Mutating a nanobody against a sterol-binding protein

The starting design was a nanobody modelled against helices, strands and loops of a sterol-binding protein from Actinospicaceae, possibly one domain of it. All structures and binding outcomes here came from computation rather than measurement.

Target: MATKDECAAALERLAAKMGGLDDDRRTRNNVERTVSCTVPDLAVAFHGRLKDARLLDVVSYDDVSLLPQAQIRLTIPSDDLPALVDGRLNFVQAWTSGRIKVGASVGDLFRLRKVF

Starting binder: QVQLVESGGGSVQAGGSLRLSCAASGKITKRYVLGWFRQAPGKEREGVAALYVGNGNTYYADSVKGRFTVSLDNAKNTVYLQMNSLKPEDTALYYCAAFEKESDDPNNEVFTLYWGQGTQVTVSA

Folding the sequences together gives this model.
């Protein structure tokens, strides 16, 4: 079982990797979405924004009832979040097996090209 | 839990038609969104069509609107994709997908994903 700090560190690594993309790649990904990640076995969550292929404004919540609504909502066990970020867990396989849950509008699900 | 098995793929000349079937094990309830995705060689998998079981709403990619129709036969637990006026660019491996909602709240939909193994469609010029 990973800790809250390990999950937060994984999201920091993800944000750093995305922040290294060049400007051309960022302008191709100009759709803005709010995102959240709930970690049920730790009873914590994280909220942020995806804009220009960057993960921005990540905030942790120790009380998930205070979590702001997000357009894309991930539910993931504490061990799986670092694994997903580090490429040790395939997102589609984890979703299909029921290890993770994804909430989104039907339209956003239909447009999930790079996830599949 | 649901398992999905696609069938009905094959080879057809441009302008022809095919109907894909996706048989589901287990009961398809109003909590499901059933969809078809496709992946051409060297390309990302893309959404083609979806059907919201609870209200019958459908969604289609712009590239297939007016040519493809998604439908469900509840008695047979089978979702269909009728593909008319086929073009060479429709050549792909077609996957059936099911998105099972965790609640009836239309404003906060969370899904569990199930995939089939895919069926090949080849459209010759």
């Amino acid at each position: 079982m990973a800790t809250k700090d390990e999950c937060a560190a994984a999201l920091e690594r993800l944000a750093a990797k995305m922040g290294g993309l060049d400007d051309d790649r960022r302008t191709r990904n100009n759709v803005e979405r709010t995102v959240s990640c709930t970690v049920p076995d730790l009873a914590v969550a994280f909220h942020g924004r995806l804009k220009d292929a960057r993960l921005l404004d990540v905030v942790s919540y120790d009380d998930v009832s205070l979590l702001p609504q997000a357009q894309i909502r991930l539910t993931i066990p504490s061990d799986d979040l670092p694994a997903l970020v580090d490429g040790r867990l395939n997102f589609v396989q984890a979703w299909t097996s029921g290890r993770i849950k994804v909430g989104a509008s039907v339209g956003d699900l239909f447009r999930l090209r790079k996830v599949f | 839990q649901v398992q999905l098995v696609e069938s009905g793929g094959g080879s057809v000349q441009a302008g022809g038609s095919l109907r894909l079937s996706c048989a589901a094990s287990g009961k398809i309830t109003k909590r499901y969104v059933l969809g078809w995705f496709r992946q051409a060689p060297g390309k990302e998998r893309e959404g083609v069509a979806a059907l919201y079981v609870g209200n019958g709403n459908t969604y289609y990619a712009d590239s297939v609107k007016g040519r493809f129709t998604v439908s469900l036969d509840n008695a047979k637990n089978t979702v269909y994709l009728q593909m008319n006026s086929l073009k060479p660019e429709d050549t792909a491996l077609y996957y059936c997908a099911a998105f099972e909602k965790e609640s009836d709240d239309p404003n906060n939909e969370v899904f569990t994903l199930y995939w089939g193994q895919g069926t090949q469609v080849t459209v010759s010029a």

Numbering is sequential along each chain, not by antibody convention. The binder's CDR3 loop made backbone hydrogen bonds with a target strand at Val102 and Ala104 and set hydrophobic side chains against target Trp95 and Leu109. CDR1 and CDR2 covered the helix bearing target Val106 and Phe110, while the framework reached target Val92, Arg113, Lys114 and Phe116. Each variant was compared with its parent, the best design so far.

The first variant changed CDR3 phenylalanines 99 and 111 to tyrosine. Both had touched target Trp95 and Leu109, and Phe111 had also paired backbones with target Val102. The mutations were predicted to destabilize the complex. No reliable pose emerged, but the added hydroxyls may have been costly to bury in this hydrophobic patch.

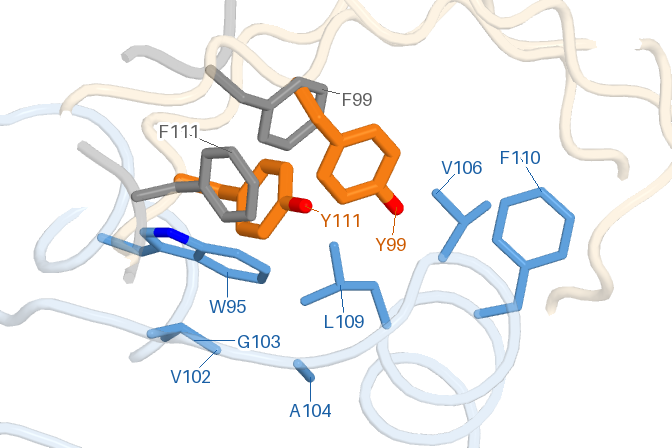
Phenylalanines 99 and 111 to tyrosine near target Trp95 and Leu109, with old side chains gray, new ones orange and target residues blue. Throughout, dashed lines are the polar contacts of just the one model drawn; a bond that most other predictions lack is treated as absent in the text.

Next came valine 33 to threonine in CDR1 and valine 110 to glutamine in CDR3. The valines had rested on target Val106 and Gly103, respectively. Modelling suggested a less potent binder than the parent, with uncertain placement. Either polar replacement could have weakened a nonpolar contact.

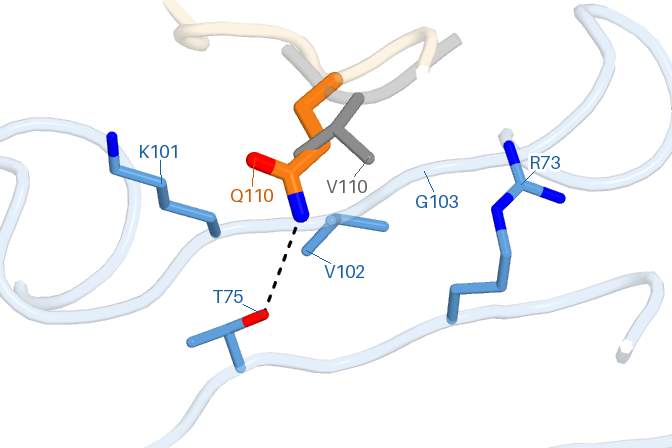
Valine 110 to glutamine near target Lys101, Val102 and Gly103.

Phenylalanine 111, which lay against target Leu109, was then mutated alone to tryptophan. Predicted binding was about level with the parent's. Trp111 kept the old contacts, reached target Val106 and hydrogen-bonded to the backbone of target Ala104, while binder Phe99 gained target Phe110. Losses may have offset these gains: binder Asn108 gave up its hydrogen bond to target Arg73, and Val110 its packing. The starting design remained the parent.

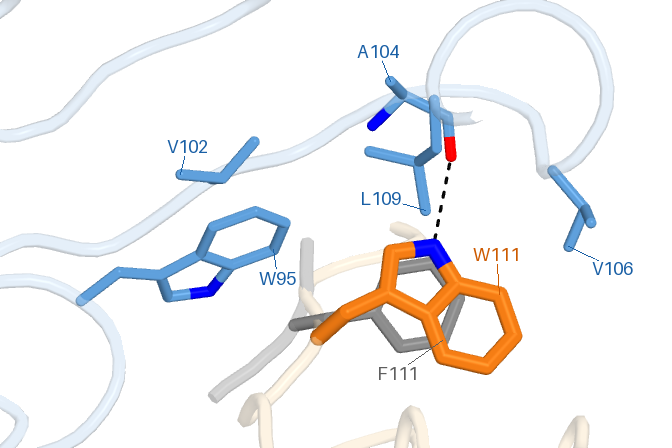
Phenylalanine 111 to tryptophan among target Trp95, Ala104, Val106 and Leu109.

Another variant combined glutamate 109 to glutamine with valine 110 to alanine. The glutamate had made backbone hydrogen bonds with target Arg73 and Ala104, and the valine had touched target Gly103. The computed association was weaker than the parent's. Without a dependable pose, the cause stayed unclear.

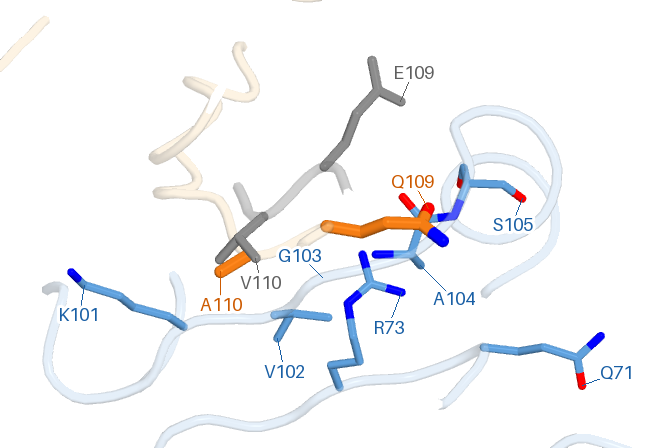
Glutamate 109 to glutamine and valine 110 to alanine, overlaid on the parent's pose near target Arg73, Gly103 and Ala104.

Glutamate 109 to proline was then paired with phenylalanine 111 to tryptophan, altering both residues that bonded to the target strand's backbone. Together they boosted predicted binding, and this variant became the parent. Pro109 kept both backbone bonds, Trp111 repeated its added contacts, and binder Leu113 gained target Thr96. Binder Asn108 traded its hydrogen bond with target Arg73 for packing, and Val110 again loosened. Since tryptophan alone had been neutral, proline appeared to make the difference, perhaps by holding the loop in its binding shape.

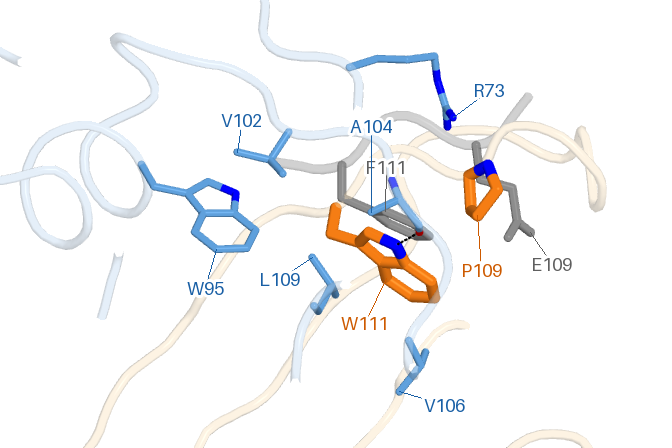
Glutamate 109 to proline and phenylalanine 111 to tryptophan near target Arg73, Val102 and Ala104.

In this parent, CDR3 threonine 112, which only grazed target Trp95, was mutated to proline. The change was predicted to destabilize the complex greatly, and no trustworthy pose was found. Proline restricts the backbone and removes its amide hydrogen, which may have distorted the stretch between binder Trp111 and Leu113.

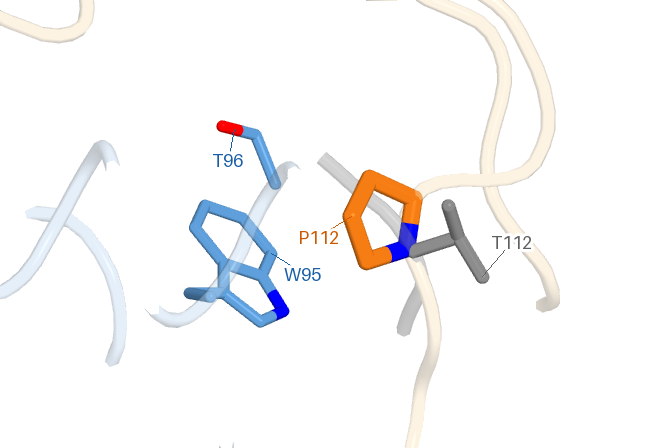
Threonine 112 to proline beside target Trp95 and Thr96.

In CDR2, tyrosine 59 to aspartate replaced a ring that now leaned on target Phe110. The binder was expected to be less potent than its parent. Asp59 made no lasting contact, and binder Leu113 lost target Thr96. A short, charged side chain was probably a poor partner for the hydrophobic helix face.

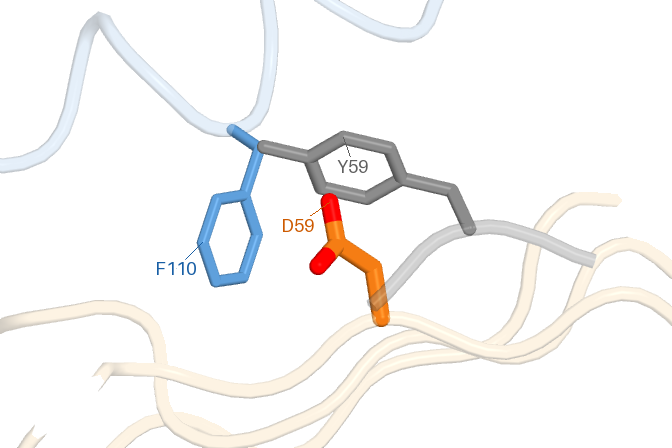
Tyrosine 59 to aspartate near target Phe110.

Valine 110 to alanine was then tested alone, at a binder position that merely brushed target Lys101, Val102 and Gly103. The prediction placed it below the parent. Ala110 still skimmed the latter two, so contacts explained little. Branched valine favors an extended backbone and may have supported the neighboring hydrogen bonds.

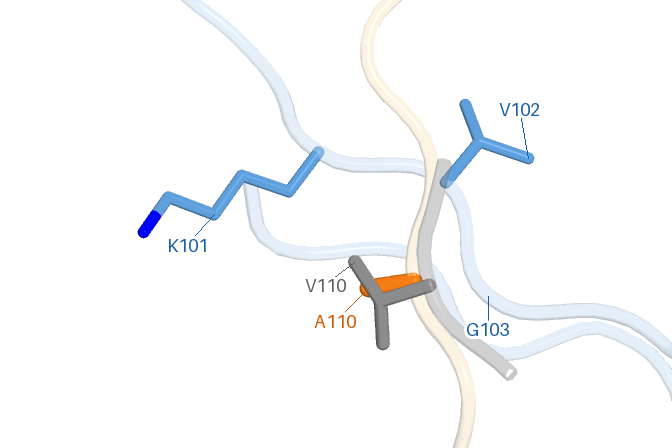
Valine 110 to alanine alongside target Lys101, Val102 and Gly103.

Tyrosine 59 to proline came with leucine 113 to arginine. The tyrosine had met target Phe110, and the CDR3 leucine target Trp95 and Thr96. Modelled binding was far weaker than the parent's, with no settled pose. Losing the ring, constraining the backbone or bringing charge into a hydrophobic contact could each have contributed.

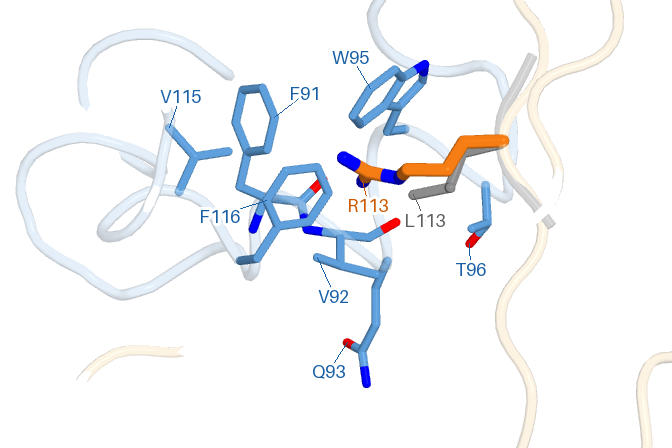
Leucine 113 to arginine, overlaid on the parent's pose near target Val92, Trp95 and Thr96.

The next variant carried tyrosine 52 to leucine in CDR2 and serine 103 to glycine in CDR3. The tyrosine had touched target Val106, while the serine had no consistent partner. The pair improved predicted binding and was carried forward. Leu52 still met target Val106 and binder Gly103 stayed free, yet binder Glu46 lost its salt bridge to target Arg113, and Tyr59 its contact with target Phe110. The contacts did not explain the gain, and neither mutation could be credited alone.

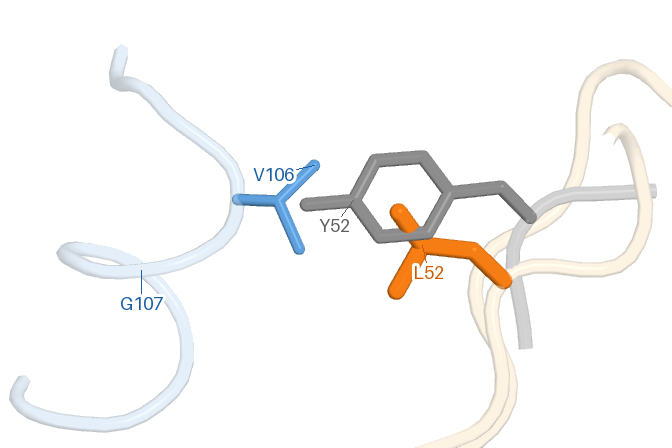
Tyrosine 52 to leucine beside target Val106 and Gly107.

Alanine 50 to serine was then combined with valine 110 to tyrosine. The CDR2 alanine had sat against target Phe110, and the valine had lightly touched the target strand. The computed outcome was a less stable complex. The binder adopted a different pose, with Ser50 hydrogen-bonding to target Thr96 and Tyr110 lying against target Lys114. These contacts apparently did not make up for the original fit.

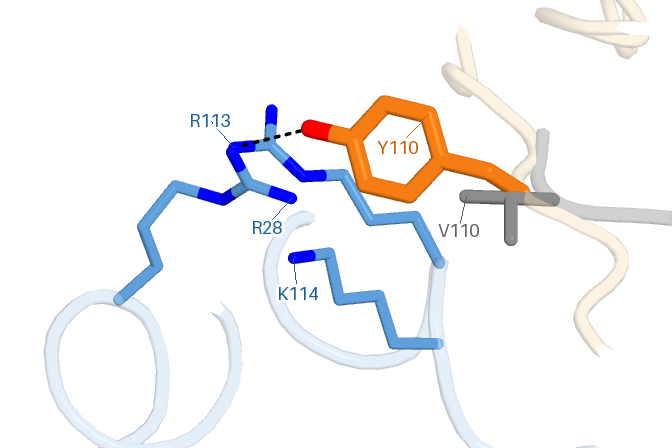
Valine 110 to tyrosine near target Arg28, Arg113 and Lys114, with the parent overlaid on the new pose.

Proline 109 to aspartate and leucine 113 to lysine followed. The proline had bonded through its backbone to target Arg73 and Ala104, and the leucine had covered target Trp95 and Thr96. This binder was predicted to be far less potent than the parent and could not be placed reliably. A looser loop or a charge against the target's tryptophan might have been responsible.

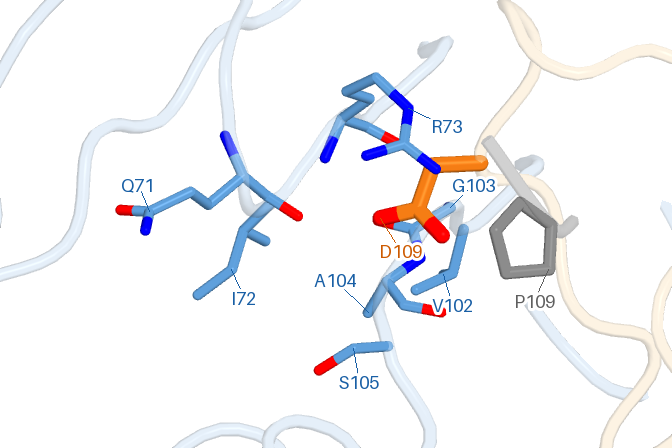
Proline 109 to aspartate, overlaid on the parent's pose near target Arg73 and Ala104.

Also in CDR3, phenylalanine 99 to methionine accompanied asparagine 108 to glutamine. The ring had spanned target Trp95 and Leu109, while the asparagine had hydrogen-bonded to target Gln69 and rested on Arg73. The calculation put this variant far below the parent. Met99 retained only target Leu109, and Gln108 touched and hydrogen-bonded to target Arg73 but lost Gln69. Lost aromatic packing was a plausible cause, though the mutations were not separated.

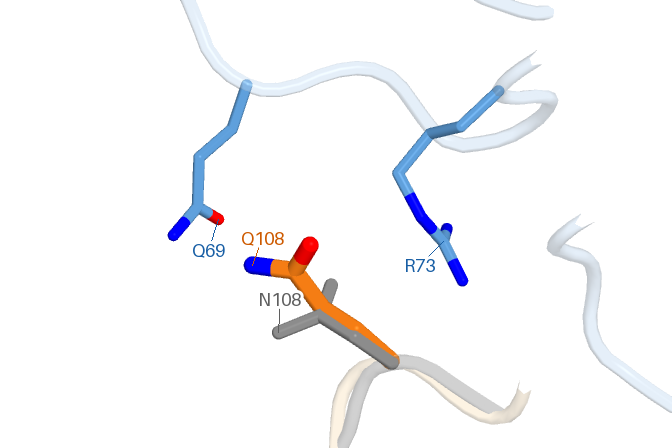
Asparagine 108 to glutamine near target Gln69 and Arg73.

Binder leucine 52, in contact with target Val106, was next shortened to valine. The predicted association was stronger, making this variant the parent. Val52 kept the contact, and binder Tyr59 regained target Phe110. The smaller side chain may have let CDR2 settle more closely against the helix.

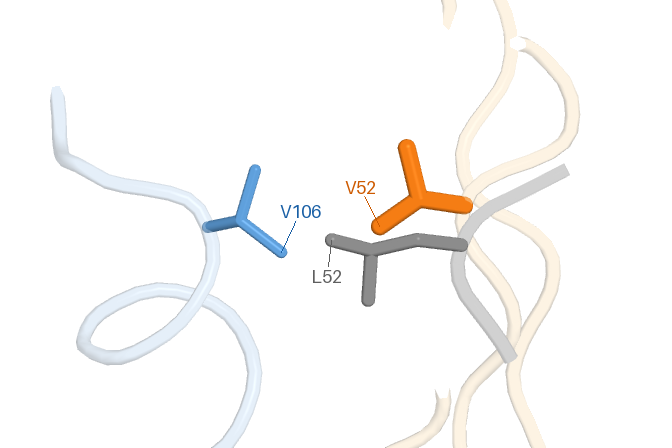
Leucine 52 to valine beside target Val106.

CDR3 glutamate 102 was mutated to glutamine. It had formed a salt bridge with target Lys101 in the starting design but had no persistent contact in the parent. The mutation left predicted binding essentially unaltered and was not kept. Gln102 also found no steady partner, suggesting that this charge now mattered little.

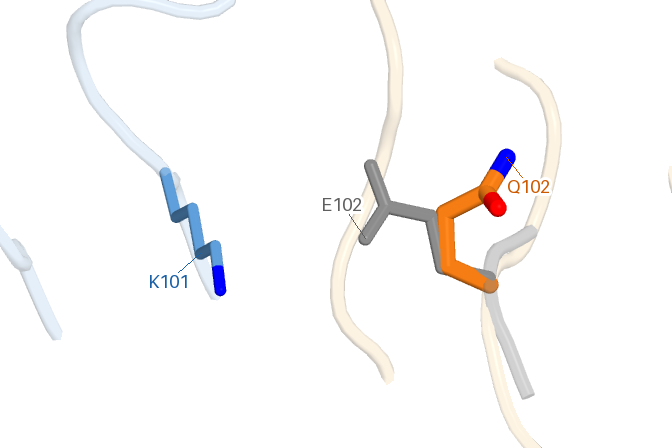
Glutamate 102 to glutamine near target Lys101.

The best design carried tyrosine 52 to valine, serine 103 to glycine, glutamate 109 to proline and phenylalanine 111 to tryptophan. It was predicted to bind far better than the starting design, with a confidently modelled interface.

Final binder: QVQLVESGGGSVQAGGSLRLSCAASGKITKRYVLGWFRQAPGKEREGVAALVVGNGNTYYADSVKGRFTVSLDNAKNTVYLQMNSLKPEDTALYYCAAFEKEGDDPNNPVWTLYWGQGTQVTVSA

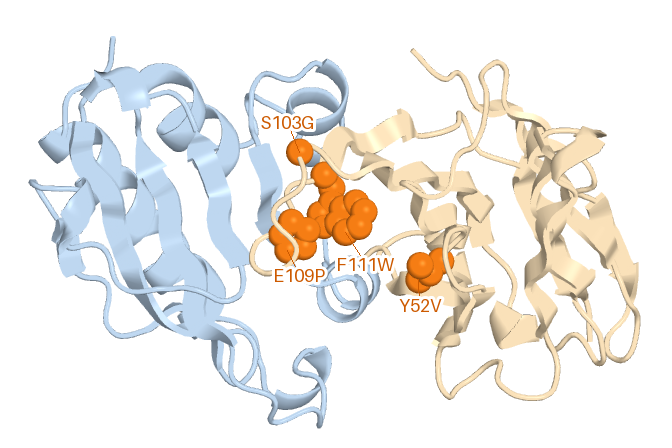
The final complex, with the target pale blue, the binder pale orange and side chains that differ from the start as orange spheres.

Against this target, the predictions favored a CDR3 that paired backbones with target Val102 and Ala104, using proline at binder position 109, valine at 110 and tryptophan at 111. Binder Phe99 and Leu113 supplied hydrophobic cover for target Trp95, while Asn108 reached target Gln69 and Arg73. Around target Val106 and Phe110, the preferred binder surface combined compact, nonpolar Val33, Ala50 and Val52 with aromatic Tyr59. The predictions disfavored aspartate at binder position 59, alanine at 110 and proline at 112. Variants with charge at 113 or added hydroxyls at 33, 50, 99 or 111 also fared worse, although those mutations were only tested in pairs.